Q: What is the target, and where does the binder sit?

A: The target is TusD, a sulfurtransferase complex subunit from the Alteromonas/Salinimonas group. The binder, a nanobody, is modelled against a largely hydrophobic patch formed by a helix and neighbouring strands. All structures and outcomes here are computed predictions, and real binding may differ.

Q: Here is the target: MATYSVLVTTSPFDSSNARRAISFCTSAIELGDKIQQIFFYQAGVYHANALINPTNDEYNPYFQWCEIHQSAATRLWVCVTAAAKRGIMSKHEAAIAEKTQHNVVFPFEQVGLGEFFTELHQCDRLVQF

And the starting nanobody: DVQLVESGGGLVQPGGSLRLSCAASGFTVNEYIMGWFRQAPGKEREFIGAIIRGSDMTGYAYSEKGRFTISRDNSKNTLYLQMNSLRPEDTAVYYCAASRSESVKPEAFDYWGQGTLVTVSS

The predicted pose of the binder on its target:
Amino acid sequence: MATYSVLVTTSPFDSSNARRAISFCTSAIELGDKIQQIFFYQAGVYHANALINPTNDEYNPYFQWCEIHQSAATRLWVCVTAAAKRGIMSKHEAAIAEKTQHNVVFPFEQVGLGEFFTELHQCDRLVQF
Amino acid sequence: DVQLVESGGGLVQPGGSLRLSCAASGFTVNEYIMGWFRQAPGKEREFIGAIIRGSDMTGYAYSEKGRFTISRDNSKNTLYLQMNSLRPEDTAVYYCAASRSESVKPEAFDYWGQGTLVTVSS
């Protein structure tokens, strides 16, 4: 059994990286490996936006991430500072910033780079998308 | 040929600051996990922190929080360690290292520099 951290730094719709990342996670879990965390950073923070609304025929990475969490309890962690800079905030973070709107809800959680590196240190490999 | 060369070490007063450089050749620093380590006399090599490839994400050993900062200048293919509020116990040989295996575990770092000595003394 291998353990992975998955880092997603690219946006959900501007490349094939979202599909590649989801396919990797799904296949690894199916083979009996563990995804310790999926960490969204830089443009990757947009994956956590609950307001994503592609057309009916388009691939929807948001629903796919939620399915991965539901099936394997995989952590969907979003860098709190990178996200806030880009207008991606949980209710808690929005309140700290004195805002009334938010767009990050469970199963996505906002954490810092400290949490990312703590979990990364315990993993066999880092895979980046 | 892969080579890492540290520089910028020397004698510094307690409370002072020092910036170490790690010039890379034979590979691009932005394409590997890069790390800083140190080894004090008579002690085991100690992890300081790392920077993730293709990003500005950095993580540090808990004991070094707030005093040390890792950065990378891709145009110079160089890794930096900024050390502030230096103490005598920071006296060590400082090494930069690269991991090809995409891991931050100490045993995953397989390219190493020769090290640069930092002495913190009044």
């Amino acid at each position: 059994m291998a353990t992975y951290s998955v880092l997603v730094t690219t946006s959900p719709f501007d490349s094939s990286n979202a599909r590649r990342a989801i396919s990797f996670c799904t296949s690894a879990i199916e083979l009996g490996d563990k995804i310790q965390q999926i960490f969204f950073y830089q443009a990757g923070v947009y994956h956590a936006n609950a307001l994503i609304n592609p057309t009916n025929d388009e691939y929807n990475p948001y629903f796919q991430w939620c399915e991965i969490h539901q099936s394997a309890a995989t952590r969907l962690w979003v860098c709190v500072t990178a996200a806030a800079k880009r207008g991606i905030m949980s209710k808690h973070e929005a309140a700290i910033a004195e805002k009334t709107q938010h767009n990050v809800v469970f199963p996505f959680e906002q954490v810092g780079l400290g949490e990312f590196f703590t979990e990364l240190h315990q993993c066999d490999r880092l895979v980046q998308f | 040929d892969v080579q890492l060369v540290e520089s910028g070490g020397g004698l510094v007063q307690p409370g002072g600051s020092l910036r170490l450089s790690c010039a890379a050749s034979g590979f691009t620093v932005n394409e590997y996990i890069m790390g800083w380590f140190r080894q004090a006399p008579g002690k085991e090599r100690e992890f300081i922190g790392a920077i993730i490839r293709g990003s500005d994400m950095t993580g540090y050993a808990y004991s070094e929080k707030g005093r040390f900062t890792i950065s990378r200048d891709n145009s110079k293919n160089t890794l930096y360690l900024q050390m502030n509020s230096l103490r005598p116990e920071d006296t060590a040989v400082y090494y930069c290292a690269a991991s090809r295996s995409e891991s931050v575990k100490p045993e995953a770092f397989d390219y190493w520099g020769q090290g640069t000595l930092v002495t913190v003394s009044s």

Numbering sequentially along each chain, how do they meet?

A: In the binder's CDR2, Ile52 and Met57 rest on hydrophobic target residues, including Phe116, while Arg53 and Asp56 hydrogen-bond to target Gln128 and Tyr41, respectively. CDR3 lies along target Leu120 to Leu126. This design is the first reference.

Q: What happens on changing binder glycine 59 to methionine?

A: Predicted binding is far weaker. This CDR2 glycine only grazes target Phe117, and with methionine the binder cannot be placed reliably. There may be no room for a long side chain.

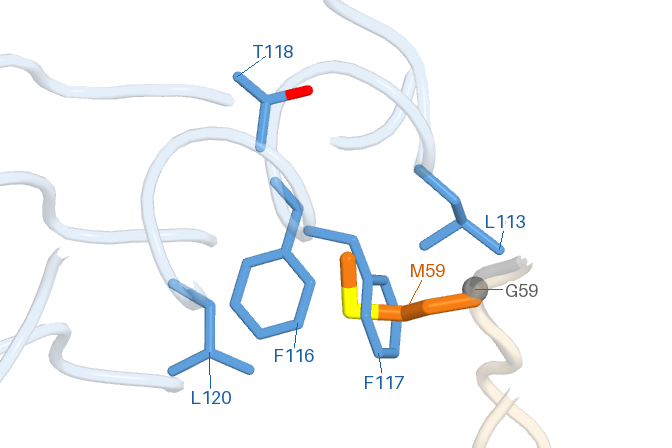
Glycine 59 to methionine, overlaid on the earlier pose near target Phe116 and Phe117, with the old residue gray, the new orange and target residues blue. Only one of the repeated predictions is pictured each time, with dashes for its possible hydrogen bonds; the text goes by what most predictions agree on, which may be fewer bonds.

Q: And alanine 50 to valine, also in CDR2?

A: The modelled interface improves. Alanine hardly reaches target Phe117, whereas valine packs against it, so the extra methyl groups probably fill a gap beside the ring. This variant becomes the reference.

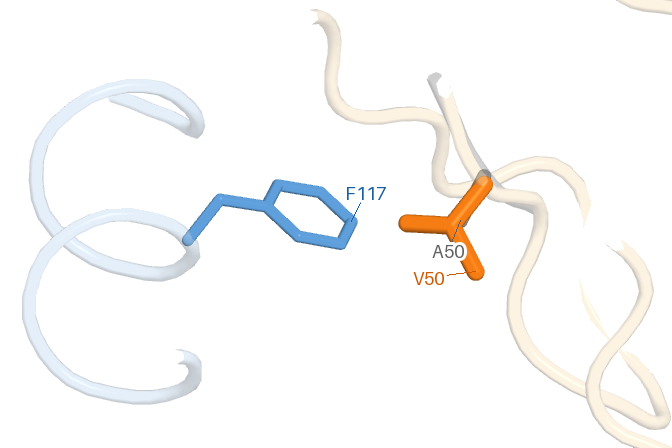
Alanine 50 to valine, beside target Phe117.

Q: What about isoleucine 52 to serine?

A: The modelled interface deteriorates sharply. Isoleucine lies against target Phe117 and Leu126, and the serine variant has no dependable pose. A small polar group is likely a poor match for this oily surface.

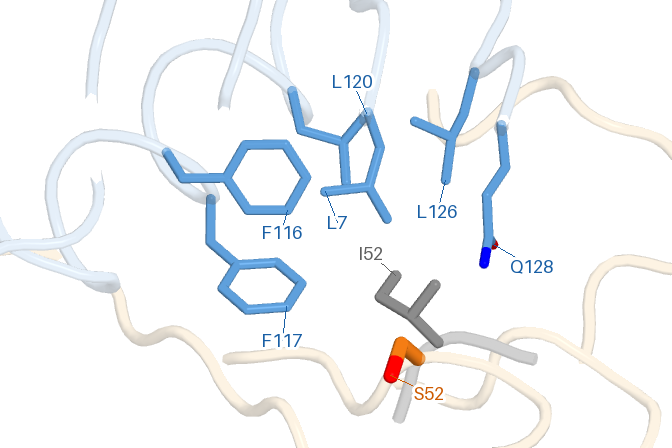
Isoleucine 52 to serine, among target Phe116, Phe117 and Leu126.

Q: How does methionine 57 to leucine fare?

A: Predicted binding is about the same. Both side chains touch target Leu7, Tyr41 and Phe116, and leucine trades Phe39 for Leu113 and Phe117. The patch seems to accept either hydrophobic shape, and the reference keeps methionine.

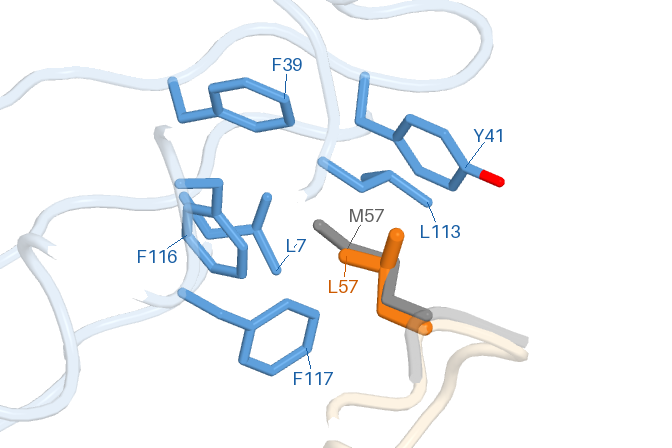
Methionine 57 to leucine, with target Leu7, Phe39, Tyr41, Leu113, Phe116 and Phe117.

Q: In CDR3, what does serine 103 to asparagine do?

A: The variant is predicted to bind much more weakly. Serine just brushes target Asp124, while asparagine rests against it and hydrogen-bonds to its backbone. These added contacts do not explain the loss.

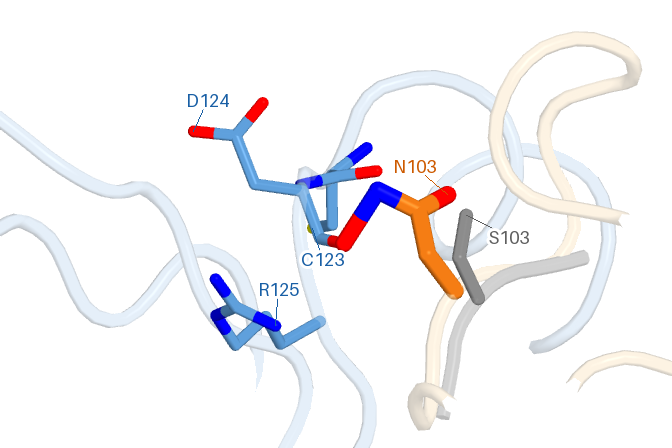
Serine 103 to asparagine, near target Cys123, Asp124 and Arg125.

Q: And next door, valine 104 to isoleucine?

A: The modelled interface holds steady. Either residue sits against target Leu120 and His121, so the extra carbon appears to add little. Valine stays.

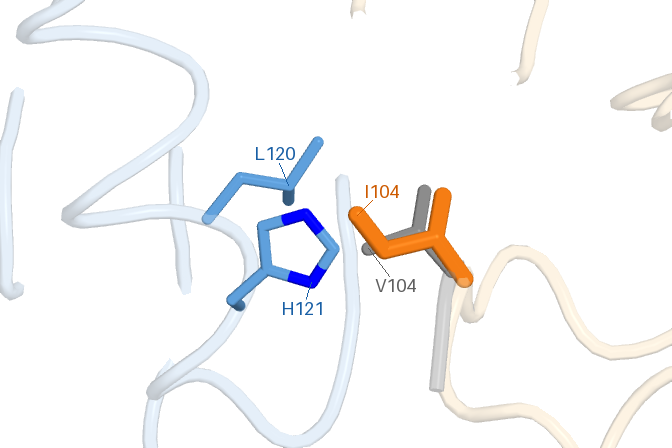
Valine 104 to isoleucine, beside target Leu120 and His121.

Q: What about serine 103 to arginine?

A: Predicted binding is weaker. In place of serine's light touch on target Asp124, arginine brings a positive charge close to target Arg125, and binder Val104 loses contact with target His121. Repulsion may contribute, but neutral asparagine fares worse still, so size could be the shared problem.

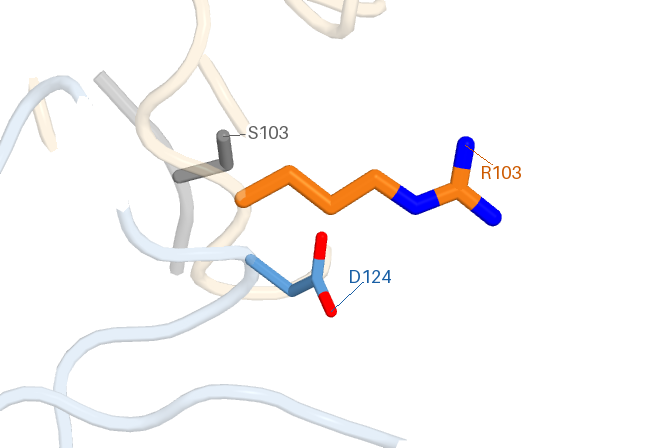
Serine 103 to arginine, near target Asp124.

Q: Back in CDR2, how does arginine 53 to lysine compare?

A: Predicted binding is essentially unchanged. The backbone hydrogen bond to target Gln128 persists, which may be why the side chains can be swapped. Lysine also leans on Gln128 without evident benefit, and arginine remains.

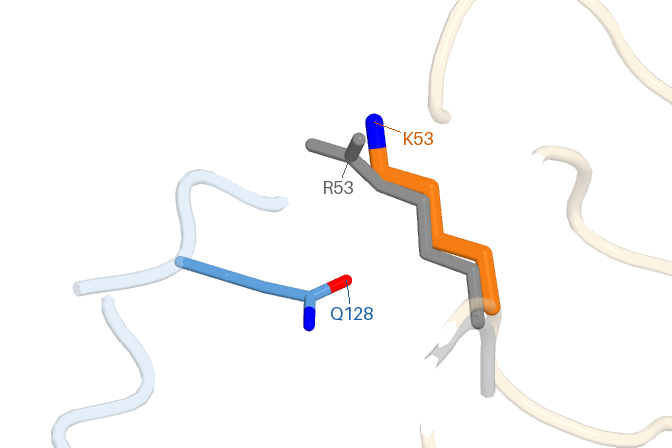
Arginine 53 to lysine, beside target Gln128.

Q: What comes of isoleucine 52 to methionine?

A: The modelled interface deteriorates badly. Isoleucine's packing with target Phe117 and Leu126 gives way to an uncertain placement of the binder. Taken with serine, this suggests that the position needs isoleucine's branched shape as well as its hydrophobicity.

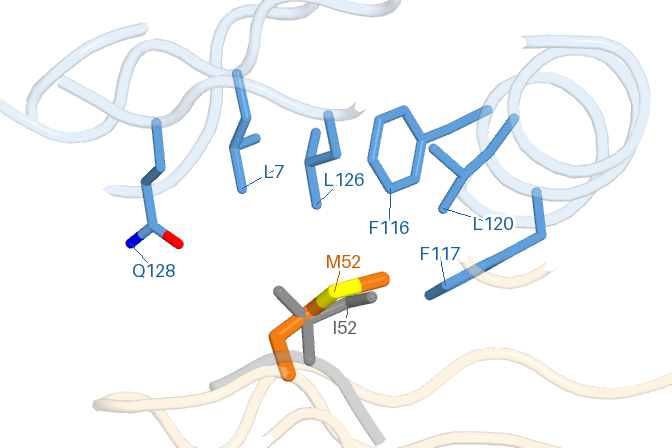
Isoleucine 52 to methionine, among target Phe116, Phe117 and Leu126.

Q: And lysine 105 to leucine, in CDR3?

A: This variant is predicted to bind far more weakly. Lysine forms a salt bridge with target Asp124, which uncharged leucine cannot make. That loss may be why no trustworthy pose emerges.

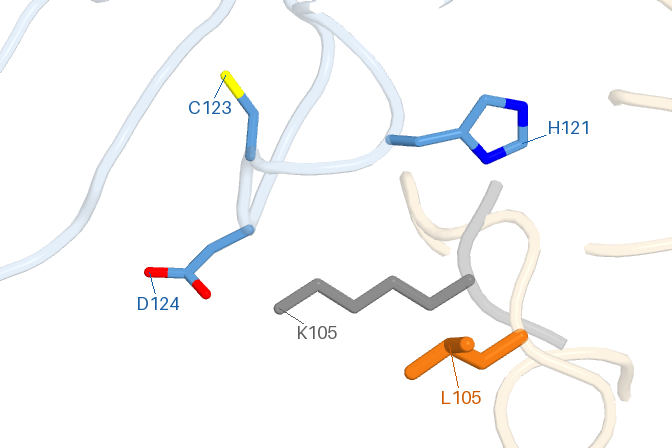
Lysine 105 to leucine, overlaid on the earlier pose near target His121, Cys123 and Asp124.

Q: What does glycine 59 to leucine give?

A: Much weaker predicted binding. Glycine's glancing contact with target Phe117 is replaced by an unreliable arrangement of the complex. As with methionine, crowding is a plausible cause, even beside a hydrophobic surface.

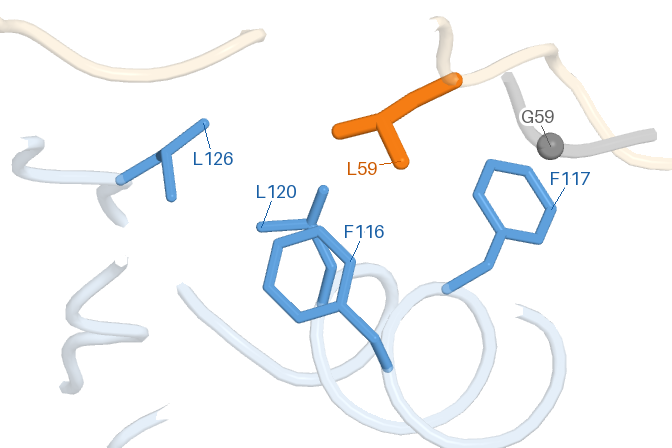
Glycine 59 to leucine, near target Phe116, Phe117, Leu120 and Leu126.

Q: How about lysine 105 to phenylalanine?

A: The modelled interface deteriorates severely. An aromatic ring offers no positive charge to pair with target Asp124 as lysine does, and the binder's position is left in doubt.

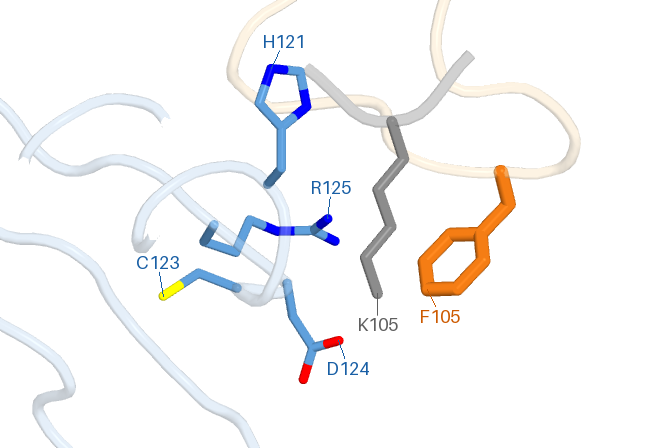
Lysine 105 to phenylalanine, overlaid on the earlier pose near target His121, Asp124 and Arg125.

Q: And threonine 58 to serine, in CDR2?

A: Predicted binding is stronger. The substitution removes a methyl group and keeps the hydroxyl, but both residues merely skim target Phe117, so the contacts leave the gain unexplained. Ser58 joins Val50 in the new reference.

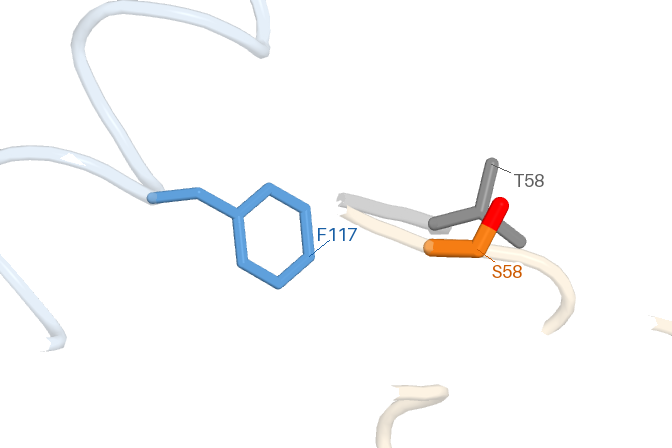
Threonine 58 to serine, beside target Phe117.

Q: What happens with serine 55 to valine, in the same loop?

A: The variant is predicted to bind more tightly and becomes the reference. Serine has no consistent target contact, whereas valine settles against target Tyr41 and Gln42, plausibly extending the buried surface.

Other contacts shift too. Binder Tyr60 gains packing with target Phe117, binder Tyr62 hydrogen-bonds to that residue's backbone, and binder Ile52 exchanges target Phe117 for Phe116. Binder Met57 loses target Phe39, and binder Val104 loses target His121. The gain may therefore partly reflect a wider adjustment.

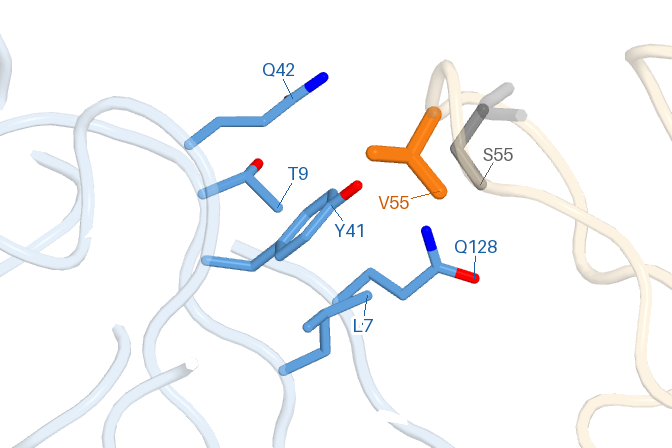
Serine 55 to valine, near target Thr9, Tyr41 and Gln42.

Q: What about lysine 105 to tyrosine?

A: Predicted binding is far weaker. The reference has the salt bridge to target Asp124, while this variant yields no convincing pose. Tyrosine's hydroxyl apparently cannot stand in for the charge, which leucine and phenylalanine also lack.

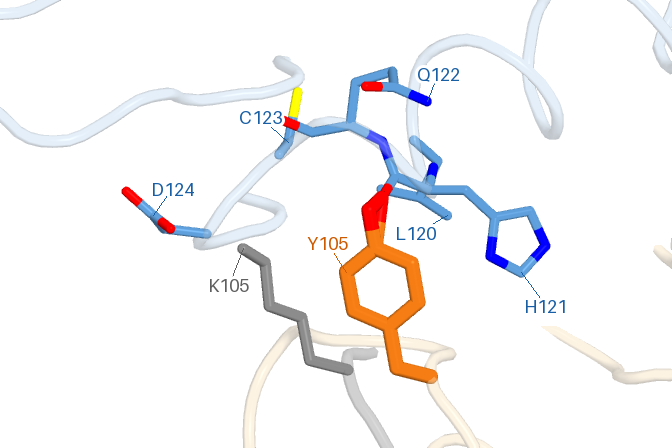
Lysine 105 to tyrosine, near target His121, Gln122 and Asp124.

Q: Which design comes out best overall?

A: The one combining alanine 50 to valine, threonine 58 to serine and serine 55 to valine. Its predicted binding is far stronger than the starting design's, though confidence in the modelled interface is only moderate.

Its sequence is: DVQLVESGGGLVQPGGSLRLSCAASGFTVNEYIMGWFRQAPGKEREFIGVIIRGVDMSGYAYSEKGRFTISRDNSKNTLYLQMNSLRPEDTAVYYCAASRSESVKPEAFDYWGQGTLVTVSS

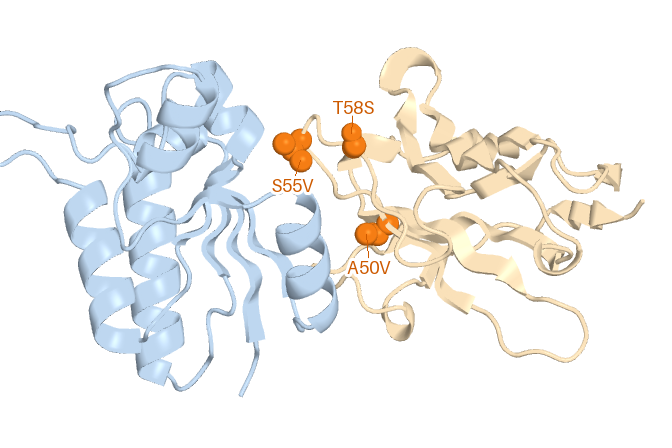
The whole final complex, with the target pale blue, the binder pale orange and side chains that differ from the start as orange spheres.

Q: So what does this target want from a binder?

A: The predictions favor a closely fitted hydrophobic centre with polar anchors alongside. Binder Val50 covers target Phe117, Ile52 meets target Phe116 and Leu126, and Val55 reaches target Tyr41 and Gln42. Branched hydrophobic side chains suit these positions, while position 57 takes methionine or leucine. The binder's framework aromatics Phe47, Tyr60 and Tyr62 also line the target helix, though no variant tests them.

For the anchors, the predictions favor keeping binder Lys105 opposite target Asp124, along with the small Ser103, which hydrogen-bonds to that residue's backbone in the final model. Binder Arg53 and Glu102 use their backbones to hold target Gln128 and Leu126, respectively. Serine is preferred to threonine at binder position 58, and lysine at 53 and isoleucine at 104 are tolerated.

The substitutions to avoid in the binder, going by the predictions, are bulky replacements for Gly59, serine or methionine for Ile52, asparagine or arginine for Ser103, and uncharged hydrophobic or aromatic residues for Lys105.